# Fitting an antibody around an arginine

An arginine on a helix of the target, a DUF2019 domain-containing protein from Bacillales, sat at the centre of this binding site. Three acidic side chains of the starting antibody Fv met its positive charge. All structures and effects on binding described here were computed, and none was tested by experiment.

Target sequence: MELEKIIKNCIESAIEYGVSAYEVVVNSRKTNKLYDKQYKNFKFLKKHPNGVEALFHLLEHPNLYVRYTSAIHLLSVNEKEAKEVILAVASLSESLNFDSYYLLEEWDNGNLKEYYS

Starting antibody: VH: EVQLVQSGAEVKKPGASVKVSCKASGYTFTDFEMHWVRQAPGQGLEWIGGIDLEDGETKYRQKFQGRVTMTADTSTSTVYMELSSLRSEDTAVYYCARDGEDPEYGVEVYGVGVWGQGTLVTVSS VL: DVQVTQSPSSLSASVGDRVTITCRSSQSVLKFLEFNGLSWYLHKPGKAPQLLIYEISNRASGVPDRFSGSGSGTDFTLTISSLQPEDFATYYCMQEDTEVSTFGQGTKVEIK

Predicted starting complex, target first:
């Protein structure tokens, strides 16, 4: 699959998940399916030879869910920059605020390395 | 107002098949998943499988894989479960059940909140 | 597939008693921030099952306040704070994931 299509899939699925999880009345079953879709897309991007570079470019995407999701997958690559983006997104969105601080706490405790390395 | 109405009791011989129907009313049929659950005499509840009515995707417990088929007819708001190669151990009450916690205003959450009346299937030689 | 174990398999209790039923699911791969599809049901002979609790701790519509759910990880609890005559039944937990759903073996709550 070409890199451009992989990036498109990441962008679209991050937005779909973000809307489902944070902007509408939560449909838990649907939101879990969308979580899995975006998670798989970003893991696939990260494995691409140019995937990490693409992830760093996505940190500047206009959509906050794209920035947030990309930063999570970069915690294992550049922790400082990833945390800065996650915290910046938390400052812009009350709905993400709780999750972002909880996520960073779990990352610091080592509990998330299995999922996002 | 929300109802799941199942077909009547069946008596079958070993090796036959049975097809149980479940007619839904009072909600938007394709907005929810439908599950099938059974209870054999003296036993607990056993999940058989489910169907996503938006895209038709089915999932079956491994023990039933190859013997069960779940289908739907959106024009009649009816789900079907067909179980083949029947054995005496398949004697049970079979339930269809829709996900969601609230029959009238449910959102698609985990949890199976709307149940049919059950269909007794008896397999005897 | 997830394996689910309830305890006890049966218990005897009186009206007004506090009843606690536990459910342990085998650990499956759950990713961070996913909803946990652990639910609890009440079942009486000749009646369809009734959803009591969904997603660990949420009461379904119309379920009395005496029913509560709690837990995390692999260990979950249904509590009935003051048992009523209509609560003598068999109780089931069920663990859903994106592939399959698995009921516990059931807990029969009998009048003492």
């Amino acid at each position: 699959m070409e890199l451009e299509k992989i990036i498109k899939n990441c962008i679209e699925s991050a937005i779909e998940y973000g809307v489902s999880a944070y902007e509408v009345v939560v449909n838990s079953r649907k939101t879990n399916k969308l979580y899995d879709k975006q998670y798989k897309n970003f893991k696939f991007l990260k494995k691409h030879p140019n995937g990490v570079e693409a992830l760093f470019h996505l940190l500047e995407h206009p959509n906050l869910y794209v920035r947030y999701t990309s930063a999570i997958h970069l915690l294992s690559v550049n922790e400082k920059e990833a945390k800065e983006v996650i915290l910046a997104v938390a400052s812009l969105s009350e709905s993400l605020n709780f999750d972002s601080y909880y996520l960073l706490e779990e990352w610091d405790n080592g509990n998330l390395k299995e999922y996002y390395s | 107002e929300v109802q799941l109405v199942q077909s009547g009791a069946e008596v079958k011989k070993p090796g036959a098949s049975v097809k149980v129907s479940c007619k839904a009313s009072g909600y938007t049929f394709t907005d929810f998943e439908m599950h099938w659950v059974r209870q054999a005499p003296g036993q607990g509840l056993e999940w058989i499988g489910g169907i996503d009515l938006e895209d038709g995707e089915t999932k079956y417990r491994q023990k039933f894989q190859g013997r069960v088929t779940m289908t739907a007819d959106t024009s009649t708001s009816t789900v079907y479960m067909e179980l083949s190669s029947l054995r005496s151990e398949d004697t049970a009450v079979y339930y269809c059940a829709r996900d969601g916690e609230d029959p009238e205003y449910g959102v698609e959450v985990y949890g199976v909140g709307v149940w049919g009346q059950g269909t007794l299937v008896t397999v005897s030689s | 597939d997830v394996q689910v174990t309830q305890s006890p398999s049966s218990l005897s209790a009186s009206v007004g008693d506090r009843v606690t039923i536990t459910c342990r699911s085998s650990q499956s791969v759950l990713k961070f921030l996913e909803f946990n599809g652990l639910s609890w049901y009440l079942h009486k002979p000749g009646k369809a099952p009734q959803l009591l609790i969904y997603e660990i701790s949420n009461r379904a519509s119309g379920v009395p306040d005496r029913f509560s759910g709690s837990g995390s990880g692999t260990d979950f609890t249904l509590t009935i704070s003051s048992l009523q005559p209509e609560d003598f039944a068999t109780y089931y937990c069920m663990q859903e994931d994106t592939e399959v759903s698995t009921f516990g073996q059931g807990t029969k709550v009998e009048i003492k």

HC and LC mark the antibody's heavy and light chains, each numbered sequentially. The arginine, target Arg29, formed its salt bridges with HC Glu33, HC Asp99 and LC Glu96. Each mutant was built on the best design so far, the incumbent, and compared with it.

## Mutant 1

The predicted outcome of HC valine 109 to serine with LC phenylalanine 32 to aspartate was a large loss of binding. In CDR-H3, the valine had rested against target Ser28. In CDR-L1, the phenylalanine had covered target Tyr102, Leu103, Glu106 and Leu112. Aspartate seemed ill suited to a mostly hydrophobic patch that already held a negative charge, but the mutant could not be placed reliably, and either mutation may have contributed.

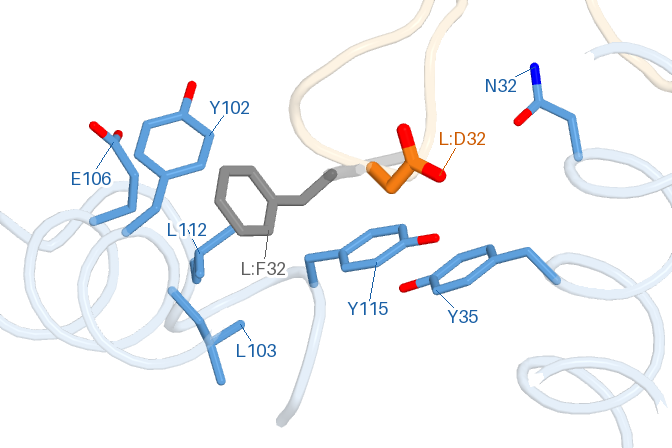
LC phenylalanine 32 (gray) to aspartate (orange), with target residues including Tyr102, Leu103 and Glu106 in blue. These views use one predicted model apiece and draw its polar contacts as dashes; a bond that most other predictions lack is treated as absent in the text.

## Mutant 2

After HC glycine 111 to tyrosine, the modelled interface was plausibly far less stable. This CDR-H3 glycine had only grazed target Arg29. No dependable binding geometry emerged, so the cause was uncertain: the loop may have lacked room for a ring, or needed glycine's backbone freedom.

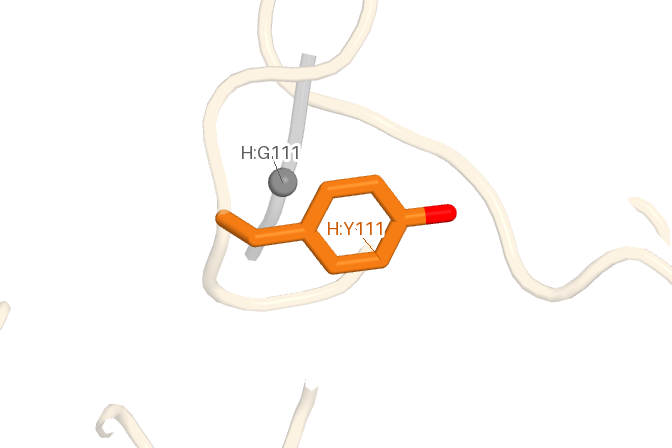
HC glycine 111 to tyrosine, with no target residue near enough to draw.

## Mutant 3

With HC valine 109 to aspartate and LC phenylalanine 35 to leucine, the expected grip was much looser. The valine had touched target Ser28, while the CDR-L1 ring had spanned target Val26, Ser28, Thr31 and Asn32. Burying a charge or losing that broad, flat surface could have been costly, though the model was too uncertain to show either.

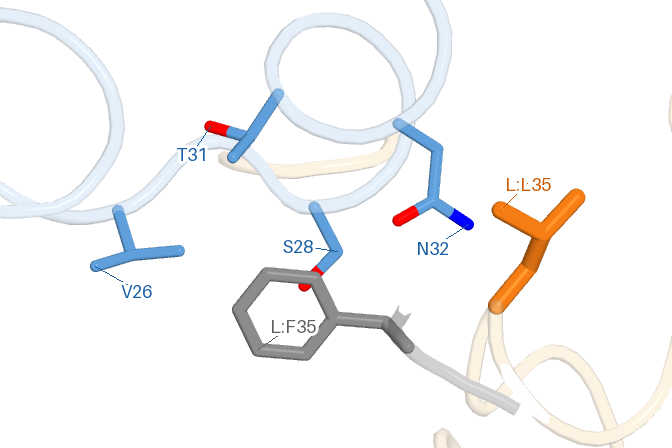
LC phenylalanine 35 to leucine, overlaid on the incumbent's pose beside target Val26, Ser28, Thr31 and Asn32.

## Mutant 4

HC glutamate 33 to aspartate with LC threonine 98 to glycine brought a large computed loss of binding. The CDR-H1 glutamate had paired with target Arg29 and Lys33, and the CDR-L3 threonine had brushed target Asp36. Aspartate's shorter reach or glycine's flexibility might have mattered, but there was no trustworthy complex to inspect.

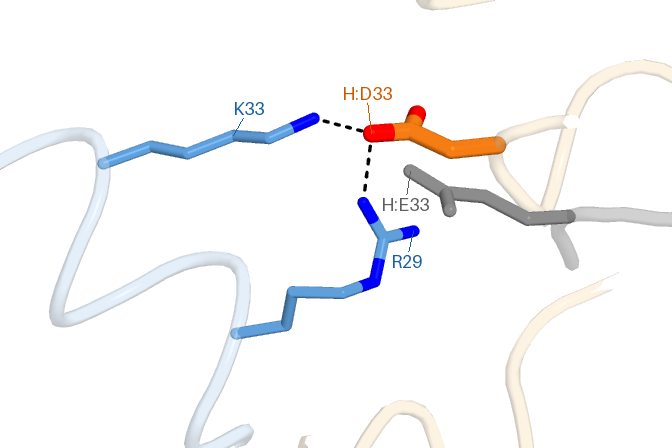
HC glutamate 33 to aspartate, with target Arg29 and Lys33.

## Mutant 5

The interface after HC tyrosine 110 to glycine and LC phenylalanine 35 to leucine was predicted to be far less stable. The CDR-H3 tyrosine had lain along target Ser28, Arg29 and Asn32, hydrogen bonding to the last, and the phenylalanine had shared that stretch. Removing both rings probably stripped away much of the packing, although the new contacts remained unresolved.

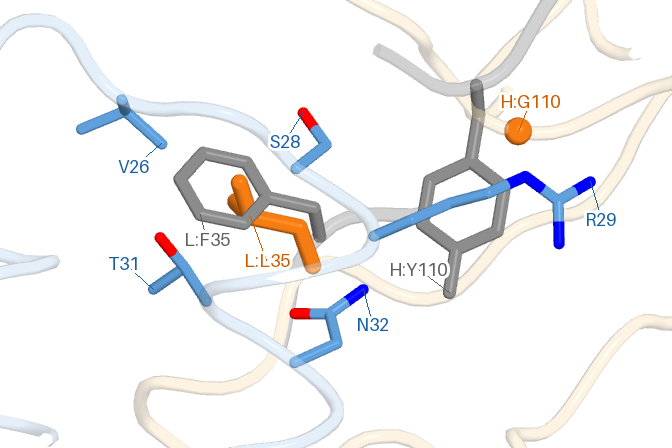
HC tyrosine 110 to glycine and LC phenylalanine 35 to leucine, around target Ser28, Arg29 and Asn32.

## Mutant 6

HC valine 107 to tyrosine with LC glutamate 55 to glutamine left the modelled grip much looser. The CDR-H3 valine had skimmed target Val25 and Val26, and the CDR-L2 glutamate had hydrogen bonded to target Ser28. With the antibody's placement in doubt, crowding by tyrosine and a weaker bond from neutral glutamine were only possibilities.

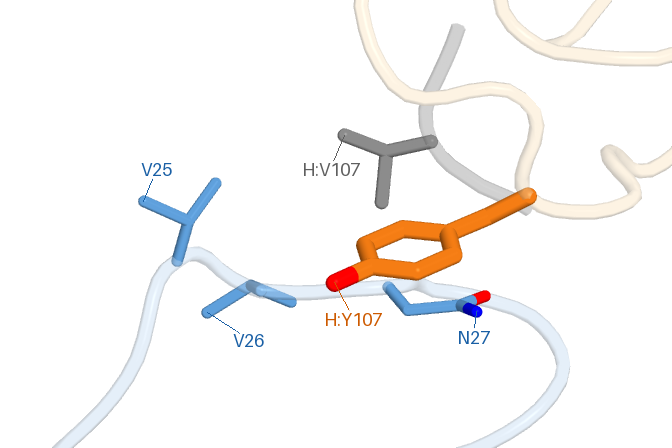
HC valine 107 to tyrosine, with target Val25, Val26 and Asn27.

## Mutant 7

The expected outcome of HC glutamate 108 to tyrosine with LC phenylalanine 32 to tyrosine was a large loss of binding. The CDR-H3 glutamate had hydrogen bonded to target Asn27 and, backbone to backbone, to target Ser28 and Arg29. A ring may have disturbed this arrangement, or the new LC hydroxyl may have fitted poorly near target Leu103. No convincing structure settled the question.

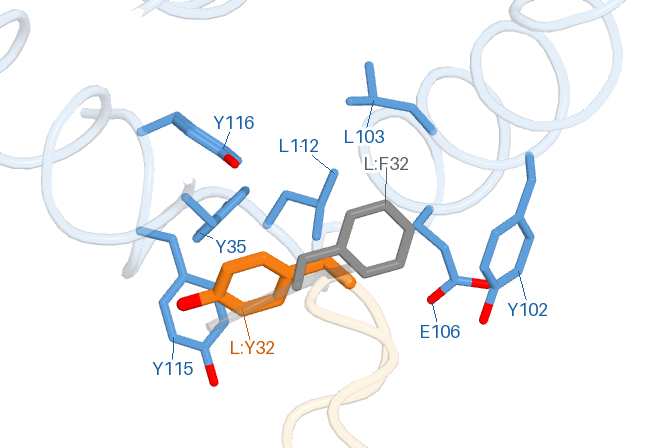
LC phenylalanine 32 to tyrosine, overlaid on the incumbent's pose near target Tyr102, Leu103, Glu106 and Leu112.

## Mutant 8

LC phenylalanine 35 to methionine made the predicted interface far less stable. The phenylalanine had covered target Val26, Ser28, Thr31 and Asn32, while methionine's contacts could not be established. Because this mutation stood alone, it suggested that a flexible hydrophobic chain was no substitute for the rigid ring. The starting antibody remained the incumbent.

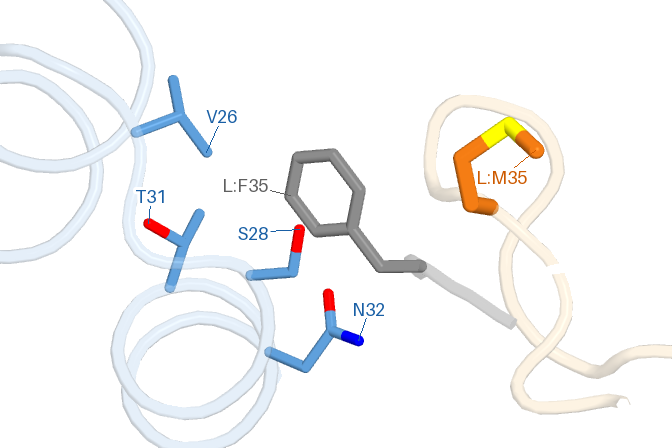
LC phenylalanine 35 to methionine, with target Val26, Ser28, Thr31 and Asn32.

## Mutant 9

With HC glutamate 108 to glutamine and LC leucine 33 to glycine, the computed grip was tighter, and this mutant became the incumbent. Glutamine, similar in shape but neutral, kept the hydrogen bond to target Asn27 and the packing against target Arg29. Its backbone bonds disappeared, but HC Val109 gained one to that arginine, and HC Tyr105 and Val107 settled against target Val25.

In CDR-L1, leucine had made only glancing contacts with target Tyr17, Tyr22, Tyr35 and Asp99, so glycine gave up little packing. Both loops may have seated better, but neither mutation could be credited alone.

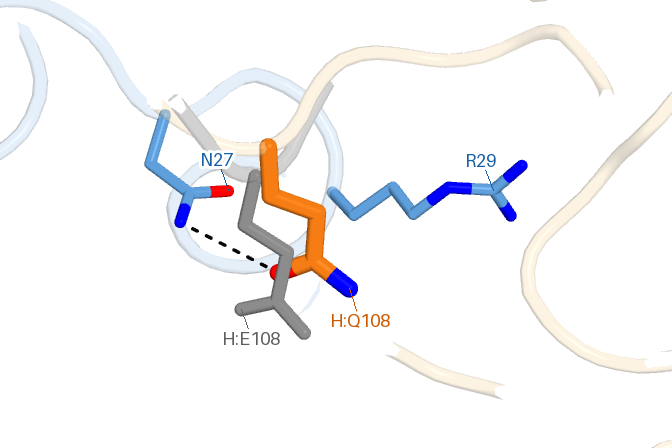
HC glutamate 108 to glutamine, with target Asn27 and Arg29.

## Mutant 10

LC glutamate 34 to lysine produced a predicted gain in binding and was carried forward. The CDR-L1 glutamate had held a negative charge close to target Asp36. Lysine formed a salt bridge with it while preserving the packing against target Asn32 and Tyr35. Turning repulsion into attraction was the likely benefit, even though LC Lys31 lost its own bridge to that aspartate. Backbone hydrogen bonds also appeared from LC Gly33 to target Tyr17 and from HC Tyr110 to target Ser28.

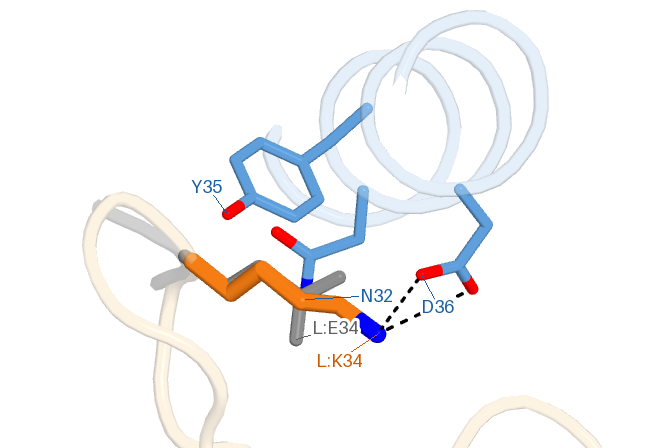
LC glutamate 34 to lysine, with target Asn32, Tyr35 and Asp36.

## Mutant 11

After LC phenylalanine 35 to arginine and LC glutamate 96 to aspartate, the modelled interface was plausibly less stable, and the incumbent stayed. Arginine retained the backbone hydrogen bond to target Asn32 but packed only against target Ser28. In CDR-L3, aspartate preserved the salt bridge to target Arg29. The missing ring was therefore the likelier cause, consistent with the methionine mutant.

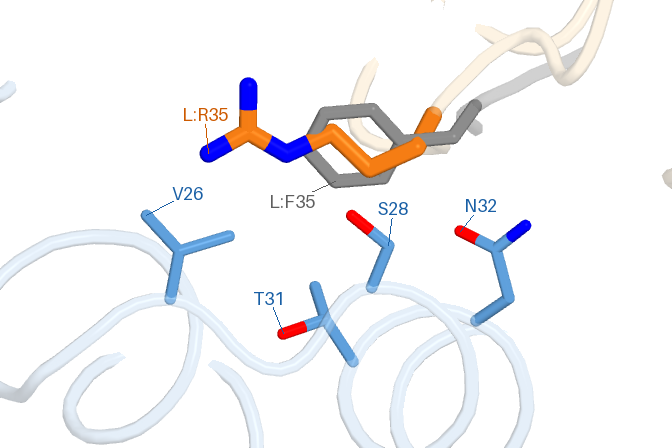
LC phenylalanine 35 to arginine, with target Val26, Ser28, Thr31 and Asn32.

## Mutant 12

The HC glycine 111 to asparagine mutant had a much looser predicted grip. Both residues made a backbone hydrogen bond to target Arg29, although neighbouring HC Tyr110 lost its bond to target Ser28. These contacts hardly explained so large a drop. Together with the earlier tyrosine, the result suggested that the loop depended on glycine's small size or flexibility.

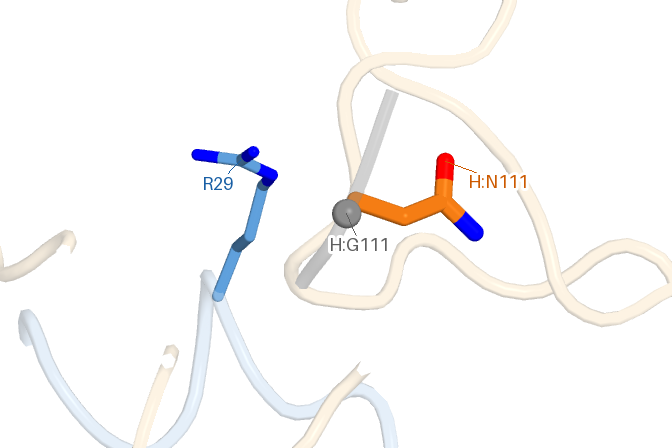
HC glycine 111 to asparagine, with target Arg29.

## Mutant 13

The computed outcome of HC valine 109 to glutamate was a large loss of binding. Valine's backbone hydrogen bond to target Arg29 vanished, and glutamate scarcely reached the surface. HC Tyr105 also left target Val25, and HC Tyr110 lost its backbone bond to target Ser28. The compact, branched valine may have braced CDR-H3, a reading that also fitted the double mutants carrying serine or aspartate here.

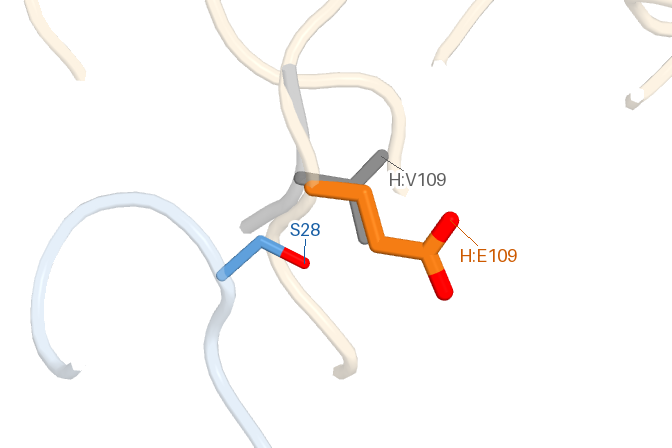
HC valine 109 to glutamate, with target Ser28.

## Mutant 14

The interface after HC glutamate 33 to tyrosine and LC glutamate 96 to aspartate was predicted to be more stable, and both mutations entered the incumbent. The HC glutamate's salt bridge to target Lys33 was lost, but HC Glu57 in CDR-H2 formed one instead. Tyrosine packed against target Arg29, which kept its salt bridge to the shortened LC acid. An aromatic ring can suit arginine's flat charged group and may have helped here, though neither mutation was tested alone.

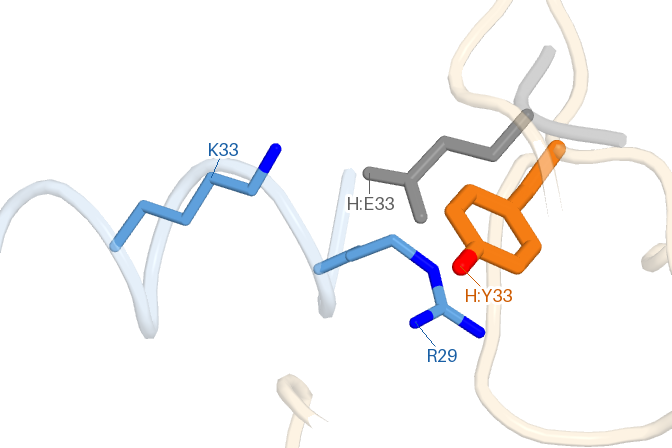
HC glutamate 33 to tyrosine, with target Arg29 and Lys33.

## Mutant 15

With HC glutamine 108 to histidine and LC phenylalanine 32 to serine, the expected grip was looser. Histidine kept the backbone bond that glutamine by then made to target Ser28, but no longer lay against target Arg29. Phenylalanine had covered target Tyr68, Asp99 and Leu103, whereas the small, polar serine reached only the leucine. Reduced packing at either position could have explained the decline.

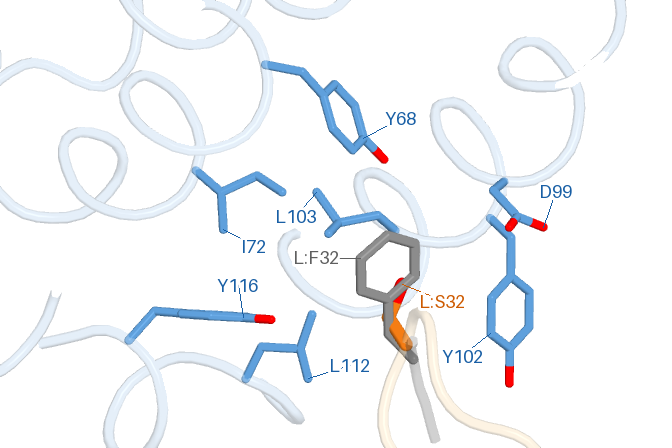
LC phenylalanine 32 to serine, with target residues including Tyr68, Asp99 and Leu103.

## Mutant 16

LC leucine 30 to valine with LC aspartate 96 to phenylalanine gave a predicted loss of binding. The CDR-L1 leucine had leaned on target Tyr35 and Tyr115, but the shorter valine found no lasting contact. Phenylalanine replaced the salt bridge to target Arg29 with a faint touch. Lost reach and lost charge were both plausible causes.

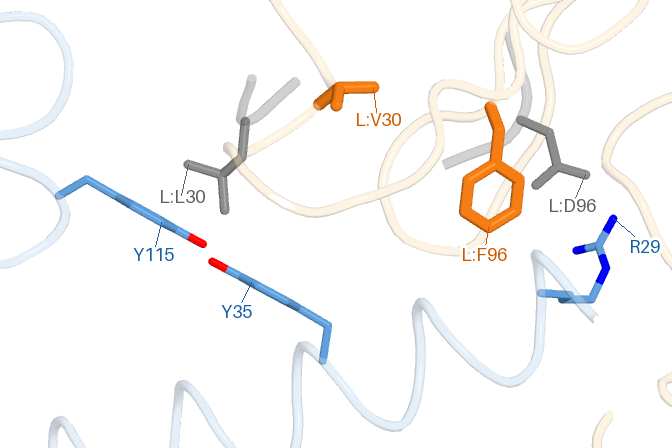
LC leucine 30 to valine and LC aspartate 96 to phenylalanine, with target Arg29, Tyr35 and Tyr115.

## What this target wants from a binder

Mutant 14 was the best design overall, with a confidently modelled interface and far better predicted binding than the start. It carried the new residues HC Tyr33 and Gln108 and LC Gly33, Lys34 and Asp96.

Final antibody: VH: EVQLVQSGAEVKKPGASVKVSCKASGYTFTDFYMHWVRQAPGQGLEWIGGIDLEDGETKYRQKFQGRVTMTADTSTSTVYMELSSLRSEDTAVYYCARDGEDPEYGVQVYGVGVWGQGTLVTVSS VL: DVQVTQSPSSLSASVGDRVTITCRSSQSVLKFGKFNGLSWYLHKPGKAPQLLIYEISNRASGVPDRFSGSGSGTDFTLTISSLQPEDFATYYCMQDDTEVSTFGQGTKVEIK

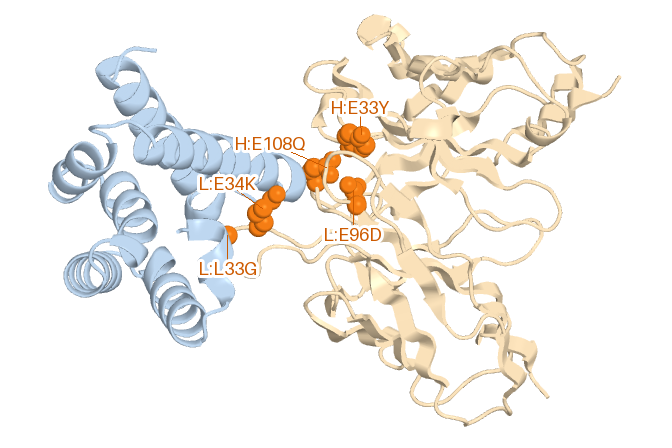
The final complex, with the target pale blue, the antibody pale orange and the side chains that differ from the start as orange spheres.

The predictions favored surrounding target Arg29 with both charge and packing: acids at HC 99 and LC 96, tyrosines at HC 33 and 110, and glutamine at HC 108. They also favored complementary charges nearby, with HC Asp52 and Glu57 facing target Lys33, and LC Lys34 facing target Asp36.

In the preferred model, CDR-L1 supplied broad hydrophobic cover. LC Phe35 lay over target Ser28, Thr31 and Asn32, LC Phe32 reached target Tyr68 and Leu103, and LC Leu30 met target Tyr35 and Tyr115. LC Glu55 added a hydrogen bond to target Ser28.

The clearest predicted liabilities, each isolated by a single mutation, were a larger residue in place of HC Gly111, glutamate in place of HC Val109, loss of the ring at LC 35, and an acid at LC 34. Double mutants argued more tentatively against shortening LC Leu30, making LC 32 polar, removing the ring at HC 110 or giving up the negative charge at LC 96.